# A helical minibinder against a NusG-like domain

The starting design is a 68-residue minibinder that lays two helices against a NusG-like N-terminal domain-containing protein from Bacteroidota. All structures and binding outcomes described here are computed, and none has been measured.

Target sequence: MSFSQNDGIKVATQPVKRKLTVPSKNRNWFVLYTAPRAEKKAKLELEYRGYEVFLPMTKSLRIWKNRQKKLIDSVLFPSYIFVKTDERYLAEICRINKIATYIHCGGKPCKVSPECIEAIKCMLSMDQEISVGNDFIEGESVRIVEGPLAGYNGVLVQQKSKTKFGIHLKEINQVASIEICTSALEKF

Starting design: SEYLYIQLINLFDEYKAEYKRREREVYKHKPGSKEYKKLARELEAFVPAGIDFFLEKYEELEEERAQQ

Folding the sequences together gives this model.
């Protein structure tokens, strides 16, 4: 423990917190509910504390009131952020400012599959517009057989009268979808 | 629209404070008691209610910004 020569509050020289080493089988992806527009701040705080974090972000074109067009960073799932950790740390995590709680499934923390997380990361790398929402009609289960998402499973969804390939995050009732050629899909 | 987002953040702080108050009320009772189970169920229902409310408000604000 360093003696703080400054003795003042907010000494920036404090060491980075260490967390207990946890076997890999006990680390899972969980979903945190954050205050609106506080997702980046929550990500930074979590990472400062040593947690593995995923905040999916995309570029979106925005037209301002003066008709200027600007490309801005947008959170793919507003108010949600993912953390890979042991569930026994979730109570400590939820003491972080602007994180209210974690998402529950049947009284327990919801777990998001690593495959789902990786599919979203891959989808983000495709330089293609991603639609997100909960106003959709879920269709058939499909697998992509061509392109960067080849091998991932998902669903056909109808969203705003368009049929798309979607990754359904049931834990937050959200779908992330892209337009894709139907010849690149197979039913399963 | 920045003022509206600040109001939403402040309301979220109030939501979190109420969540913590309700959480403390659960722990005033013996685990497994009728009171504990009732309050725990109410606390768990408070989460999806909050998520739905704030997500809807955020989406309304984003739609208003997109129409400027």
């Amino acid at each position: 423990m360093s003696f703080s020569q400054n003795d003042g509050i907010k000494v920036a020289t404090q060491p980075v917190k260490r967390k207990l080493t946890v076997p890999s089988k006990n680390r899972n992806w969980f979903v945190l509910y954050t205050a609106p527009r506080a997702e980046k701040k929550a990500k930074l705080e979590l990472e400062y504390r040593g947690y593995e974090v995923f905040l999916p972000m995309t570029k979106s074109l925005r037209i301002w009131k003066n008709r200027q067009k600007k490309l801005i960073d947008s959170v793919l799932f507003p108010s949600y952020i993912f953390v890979k950790t042991d569930e026994r740390y979730l109570a400590e995590i939820c003491r972080i400012n602007k994180i209210a709680t974690y998402i529950h499934c049947g009284g327990k923390p919801c777990k998001v599959s690593p495959e789902c997380i990786e599919a979203i990361k891959c989808m983000l790398s495709m330089d293609q517009e991603i639609s997100v929402g909960n106003d959709f009609i879920e269709g058939e289960s499909v697998r992509i057989v061509e392109g960067p998402l080849a091998g991932y499973n998902g669903v056909l969804v109808q969203q705003k009268s368009k049929t798309k390939f979607g990754i359904h995050l049931k834990e937050i009732n959200q779908v992330a979808s892209i337009e894709i050629c139907t010849s690149a899909l197979e039913k399963f | 629209s920045e003022y509206l987002y600040i109001q939403l953040i402040n309301l979220f702080d109030e939501y979190k404070a109420e969540y913590k108050r309700r959480e403390r009320e659960v722990y005033k009772h013996k685990p497994g008691s009728k009171e504990y189970k009732k309050l725990a169920r109410e606390l768990e229902a408070f989460v999806p209610a909050g998520i739905d409310f704030f997500l809807e408000k955020y989406e309304e604000l984003e739609e208003e910004r997109a129409q400027q």

On binder helix 1, Y5 rests on target R37, L8 on target P36, and F12 on target Y33, T34, A35, P36 and A100. Binder K16 hydrogen-bonds to the target backbone, and binder Y19 lies against target T101. On helix 2, binder V47, G50 and I51 meet the surface formed by target T101, Y33 and Y80, while binder Y58 covers target P36, R37 and P78. The binder's C-terminal stretch runs past target R37, R62 and K65.

Each variant below carries a mutation made on the running best, which at first is the starting design.

## The connecting loop and the surface around target A100 and G107

Q: Binder H29 sits in the loop between the helices and has no lasting contact with the target. What does H29Y do?

A: It is predicted to be harmless, but it brings no gain and is not kept. The tyrosine makes no lasting contact either, probably because this position lies too far from the target.

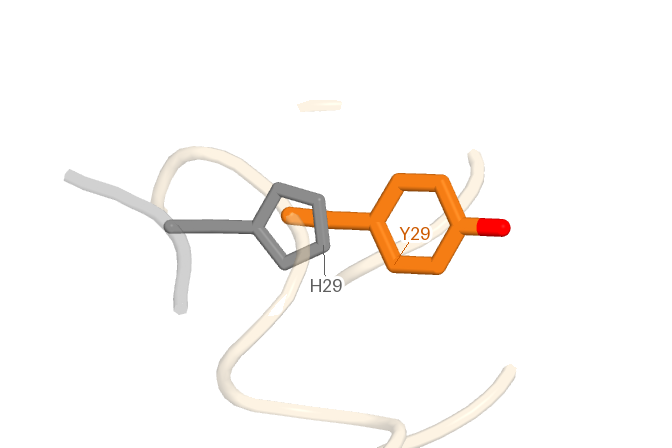
H29Y, with the old side chain in gray and the new one in orange; target residues, blue in the close-ups, are too distant to appear here. Only one of the repeated predictions is pictured each time, with dashes for its possible hydrogen bonds; the text counts only contacts that most of the models share.

Q: Binder E44, on helix 2, just grazes target G107. How does E44L fare?

A: The variant is expected to be a weaker binder and is set aside. It cannot be placed on the target with confidence, so its contacts are unknown. Leucine cannot hydrogen-bond through its side chain, which may make it a poor partner for the backbone of a target loop.

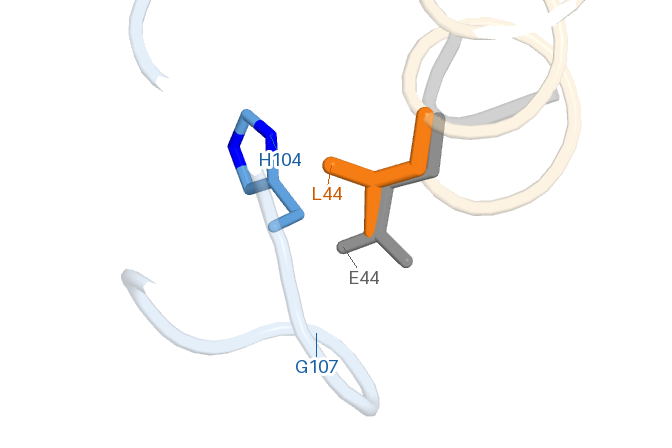
E44L on the binder, with target H104 and G107.

Q: Binder Y15, on helix 1, makes only glancing contact with target A100. What follows from Y15S?

A: The mutation is predicted to be harmful, so Y15 stays. No reliable binding mode emerges with serine. The old contact seems too light to explain this, though the ring may support neighboring side chains, and serine tends to be a poor helix former.

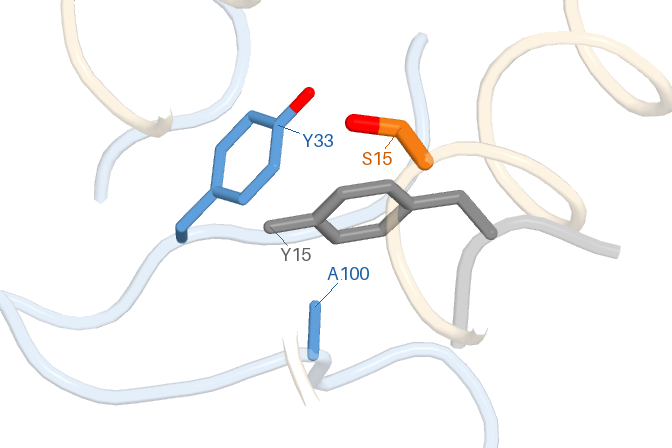
Y15S on the binder, beside target Y33 and A100.

Q: One turn along the same helix, binder Y19 lies against target T101. What is the effect of Y19Q?

A: It is predicted to destabilize the complex and is dropped. The variant's position on the target becomes uncertain. Glutamine can still form hydrogen bonds, so the likely loss is the broad ring that covers target T101.

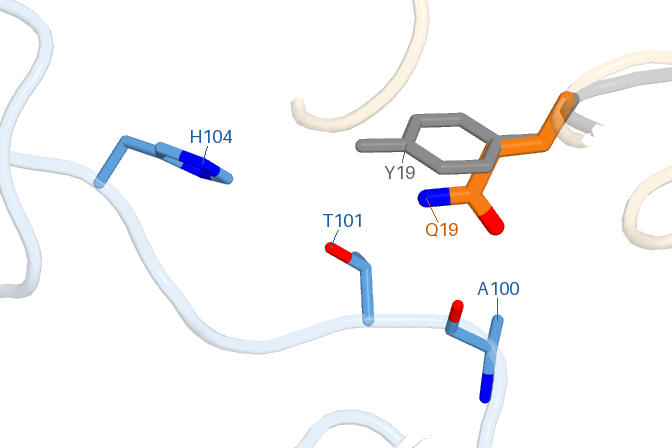
Y19Q on the binder, with target A100, T101 and H104.

Q: Binder K16, on helix 1, hydrogen-bonds to the backbone of target C94, I96 and I99, and leans on target I99 and A100. How does K16D compare?

A: This variant is expected to be a weaker binder, and the lysine is retained. There is no dependable model of the new interface. Lysine's long side chain can deliver a positive hydrogen-bond donor to backbone carbonyl oxygens. Aspartate is short and negative, so it probably neither reaches nor suits them.

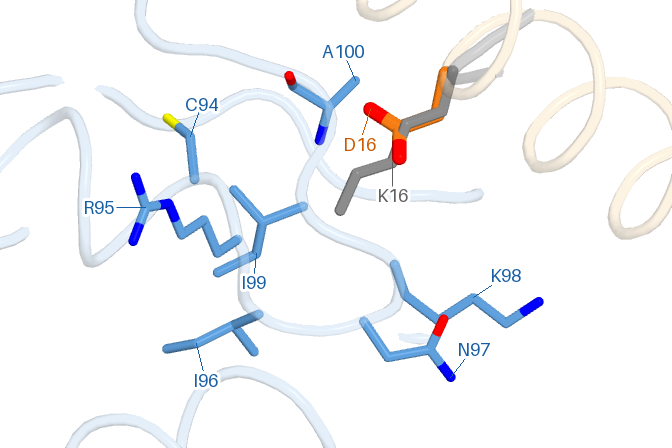
K16D on the binder, with the target stretch from C94 to A100.

Q: Back on helix 2, binder E44 brushes target G107. What happens with the small, polar side chain of E44S?

A: The mutation is predicted to be harmful and is not adopted. The variant finds no well-defined seat on the target. Since leucine and serine both fall short, glutamate's reach, its charge or both may matter more than polarity alone.

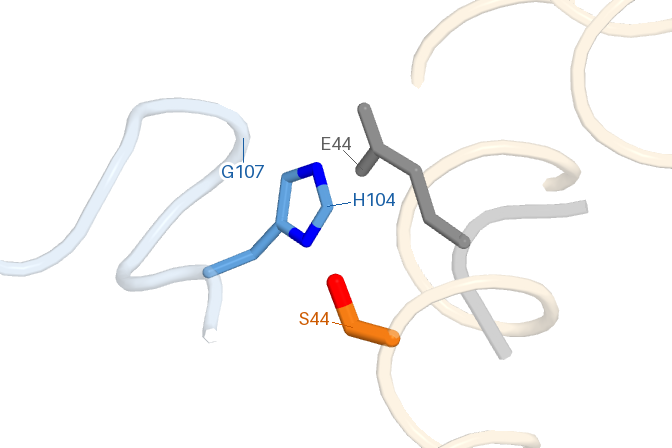
E44S on the binder, near target H104 and G107.

## Beside target R37 and R62

Q: Binder R65, near the end of helix 2, lies close to target R37 and R62, which share its positive charge. What does R65E do?

A: It is predicted to stabilize the complex greatly, and the variant becomes the running best. Binder E65 forms salt bridges with target R37 and R62. Nearby, binder E62 gains a salt bridge to target R37 and binder L61 settles against that same arginine, while binder Y58 loses contact with target P36. Turning repulsion into attraction at this basic patch is the likely source of the gain.

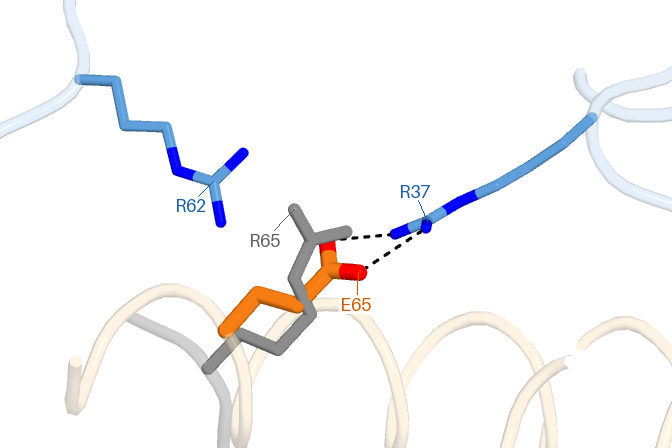
R65E on the binder, with target R37 and R62.

## Helix 2 along target P36, H104 and Y33

Q: In the running best, which now carries R65E, binder F54 on helix 2 rests on target P36. How does F54W fare?

A: It is predicted to be very harmful, and F54 stays. The model gives no trustworthy placement for the variant. Aromatic rings often sit well on proline, but the larger ring system of tryptophan may not fit the space available.

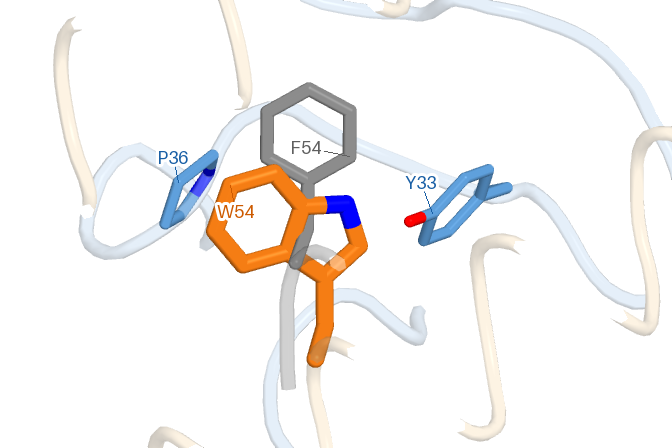
F54W on the binder, beside target Y33 and P36.

Q: With R65E in place, binder E44 lies against target H104 and hydrogen-bonds to the backbone of target G107. What does E44L do in this setting?

A: The variant is expected to be a much weaker binder and is discarded. Its bound arrangement is unresolved. Leucine might still touch a histidine, but it cannot supply the hydrogen bond to target G107, a plausible reason that agrees with the earlier results here.

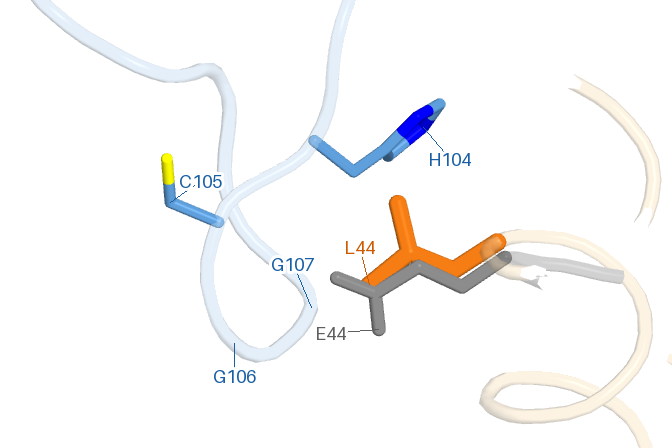
E44L on the binder, with target H104, C105, G106 and G107.

Q: Binder G50, in the middle of helix 2, makes a backbone hydrogen bond to target Y33. What is the effect of G50I?

A: It is predicted to destabilize the complex severely, so the glycine remains. The variant cannot be docked with any certainty. Having no side chain probably lets this position come close to target Y33, whereas a branched isoleucine would crowd the ring.

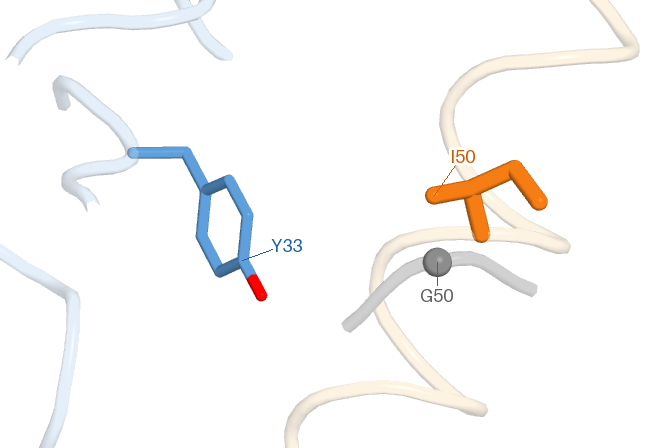
G50I on the binder, next to target Y33.

## The binder's N-terminal stretch and target K98, Y33 and A100

Q: Binder L4 is in the loop just ahead of helix 1, with no persistent target contact. What follows from L4T?

A: It is predicted to be helpful and joins R65E in the running best. Binder T4 has no persistent contact either, but the interface shifts elsewhere. Binder V47 now touches target Y33, binder I51 gains a backbone hydrogen bond to that tyrosine, and binder L55 meets target P36.

In exchange, binder L8 leaves target P36, binder L61 leaves target R37, and binder K16 loses a hydrogen bond to the backbone of target N97. The helices may be settling differently, but no contact at position 4 explains the gain.

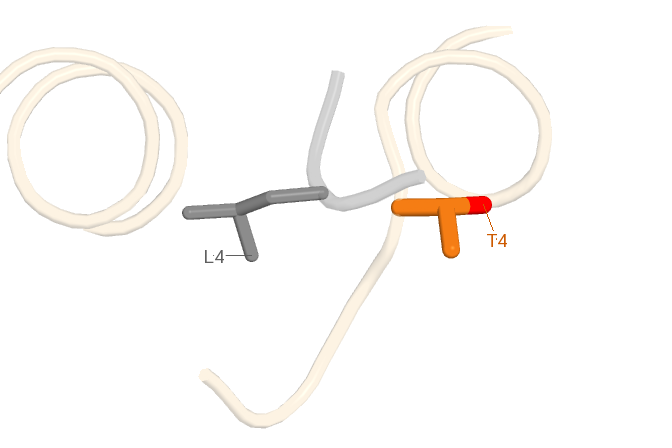
L4T on the binder, with no target residue near enough to be drawn.

Q: Binder I9, on helix 1, only skims target K98. How does I9D compare with the running best?

A: The variant is expected to be a stronger binder, and I9D is carried forward with L4T/R65E. Binder D9 forms a salt bridge and a backbone hydrogen bond with target K98, and binder D13 now pairs with that lysine too. Farther away, binder E62 gains a backbone hydrogen bond to target R62 and loses its packing against target R37. An acid probably complements the lysine's charge in a way isoleucine cannot.

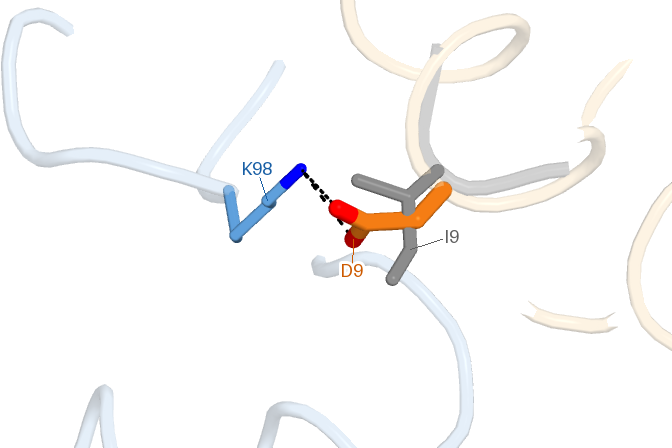
I9D on the binder, with target K98.

Q: Binder F12, on helix 1, now nestles among target Y33, T34, A35, K98 and A100. What does the added hydroxyl of F12Y do?

A: The mutation is predicted to be very harmful and is not kept. Binder Y12 retains most of the packing and hydrogen-bonds to the backbone of target A35, but it no longer touches target A100. The salt bridge from binder D9 to target K98 also disappears. Fitting a hydroxyl into this snug site probably displaces the ring, at a cost the new hydrogen bond does not repay.

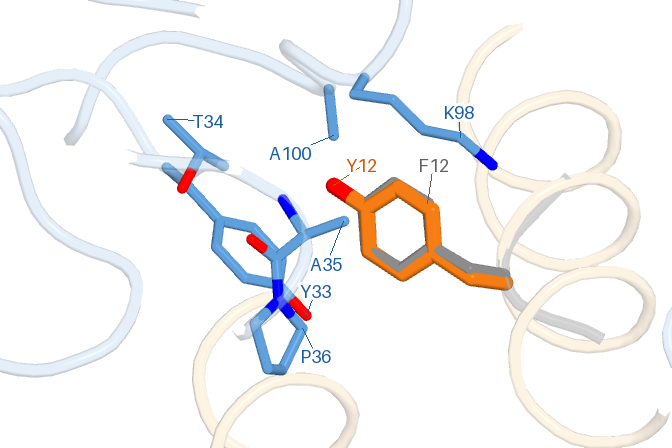
F12Y on the binder, among target Y33, T34, A35, P36, K98 and A100.

Q: Binder Y15 lies against target Y33 in the running best. What happens when Y15F removes its hydroxyl?

A: The change is predicted to destabilize the complex, so tyrosine stays. Binder F15 contacts target A100 in place of Y33. Taken with Y15S, this suggests that the position benefits from the ring and the hydroxyl together, although no hydrogen bond to the target accounts for the hydroxyl's role.

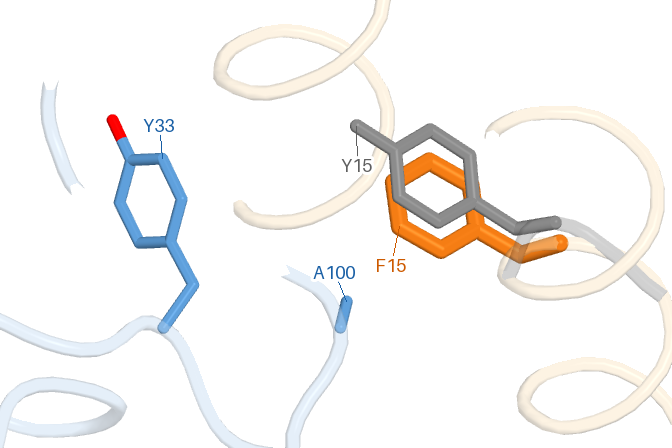
Y15F on the binder, with target Y33 and A100.

## Helix 2 at target T101 and R37

Q: Binder V47 sits against target Y33 and T101. How does the slightly larger side chain of V47I fare?

A: It is predicted to be harmless, with no clear benefit, and the running best keeps valine. Binder I47 still touches target T101 but trades target Y33 for H104. The contact gained may roughly offset the one lost.

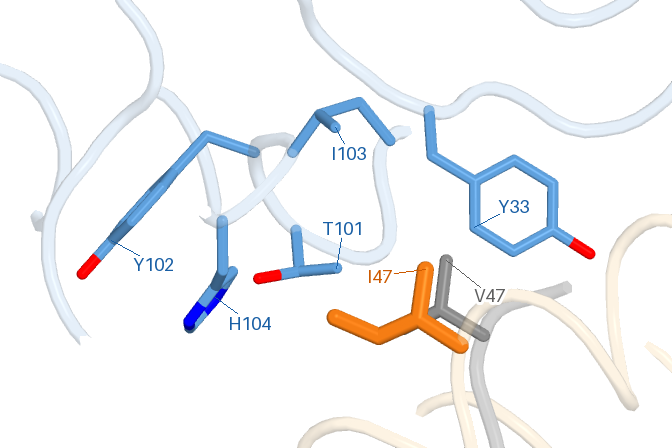
V47I on the binder, with target Y33 and the target stretch from T101 to H104.

Q: Binder E62 has a salt bridge to target R37 and a backbone hydrogen bond to target R62. What does shortening it by E62D do?

A: The variant is expected to bind about as well as the running best, which stays unchanged. Binder D62 keeps the salt bridge but lacks the hydrogen bond, suggesting that charge counts for more here than exact length.

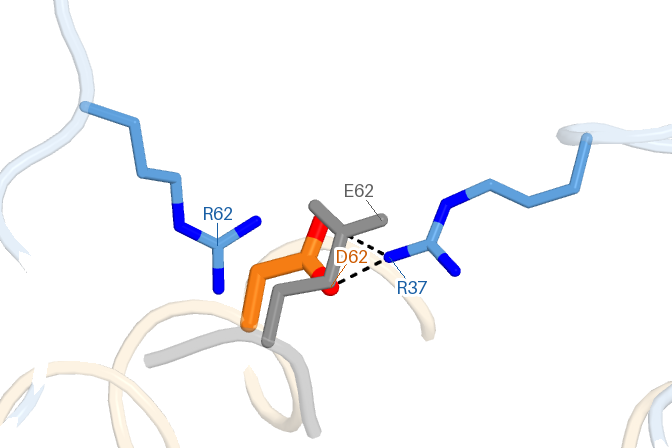
E62D on the binder, beside target R37 and R62.

## The whole interface

The best design overall carries L4T/I9D/R65E. It is expected to be a much stronger binder than the starting design, and its interface is modelled with confidence. In this model binder E65 rests against target W64, without the salt bridges seen when it is first introduced, so part of its value may lie in simply removing a positive charge.

Final design: SEYTYIQLDNLFDEYKAEYKRREREVYKHKPGSKEYKKLARELEAFVPAGIDFFLEKYEELEEEEAQQ

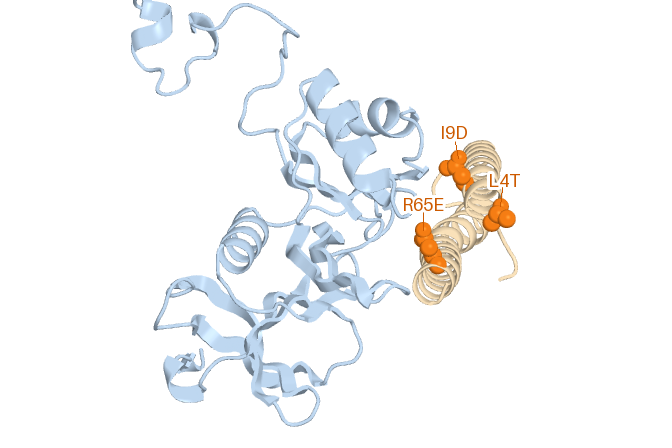
The whole final complex, with the target in pale blue, the binder in pale orange and the side chains that differ from the start as orange spheres.

The predictions favor a close-fitting, largely nonpolar center over target Y33, P36, A100 and T101. Binder F12 and F54 suit it as phenylalanines, and Y15 and Y19 as tyrosines. Binder G50 appears to leave room for target Y33, and position 47 accepts valine or isoleucine. Binder I51, L55 and Y58 add packing, though no variant tests them.

Around that center, the predictions favor acids near the target's basic residues: binder D9, alongside D13, at target K98, and glutamate at binder position 65 with either acid at 62 near target R37 and R62. They also favor long, charged side chains that reach target backbone, with binder K16 at target C94, I96 and I99, and binder E44 at target G107. Away from the interface, threonine is preferred to leucine at binder position 4.

On the same evidence, a binder should avoid a positive charge beside target R37 and R62, extra bulk at its own positions 50 and 54, and a hydroxyl on the ring at 12. It should not give up the tyrosines at 15 and 19, reverse the charge at 16, or put a shorter, uncharged side chain at 44.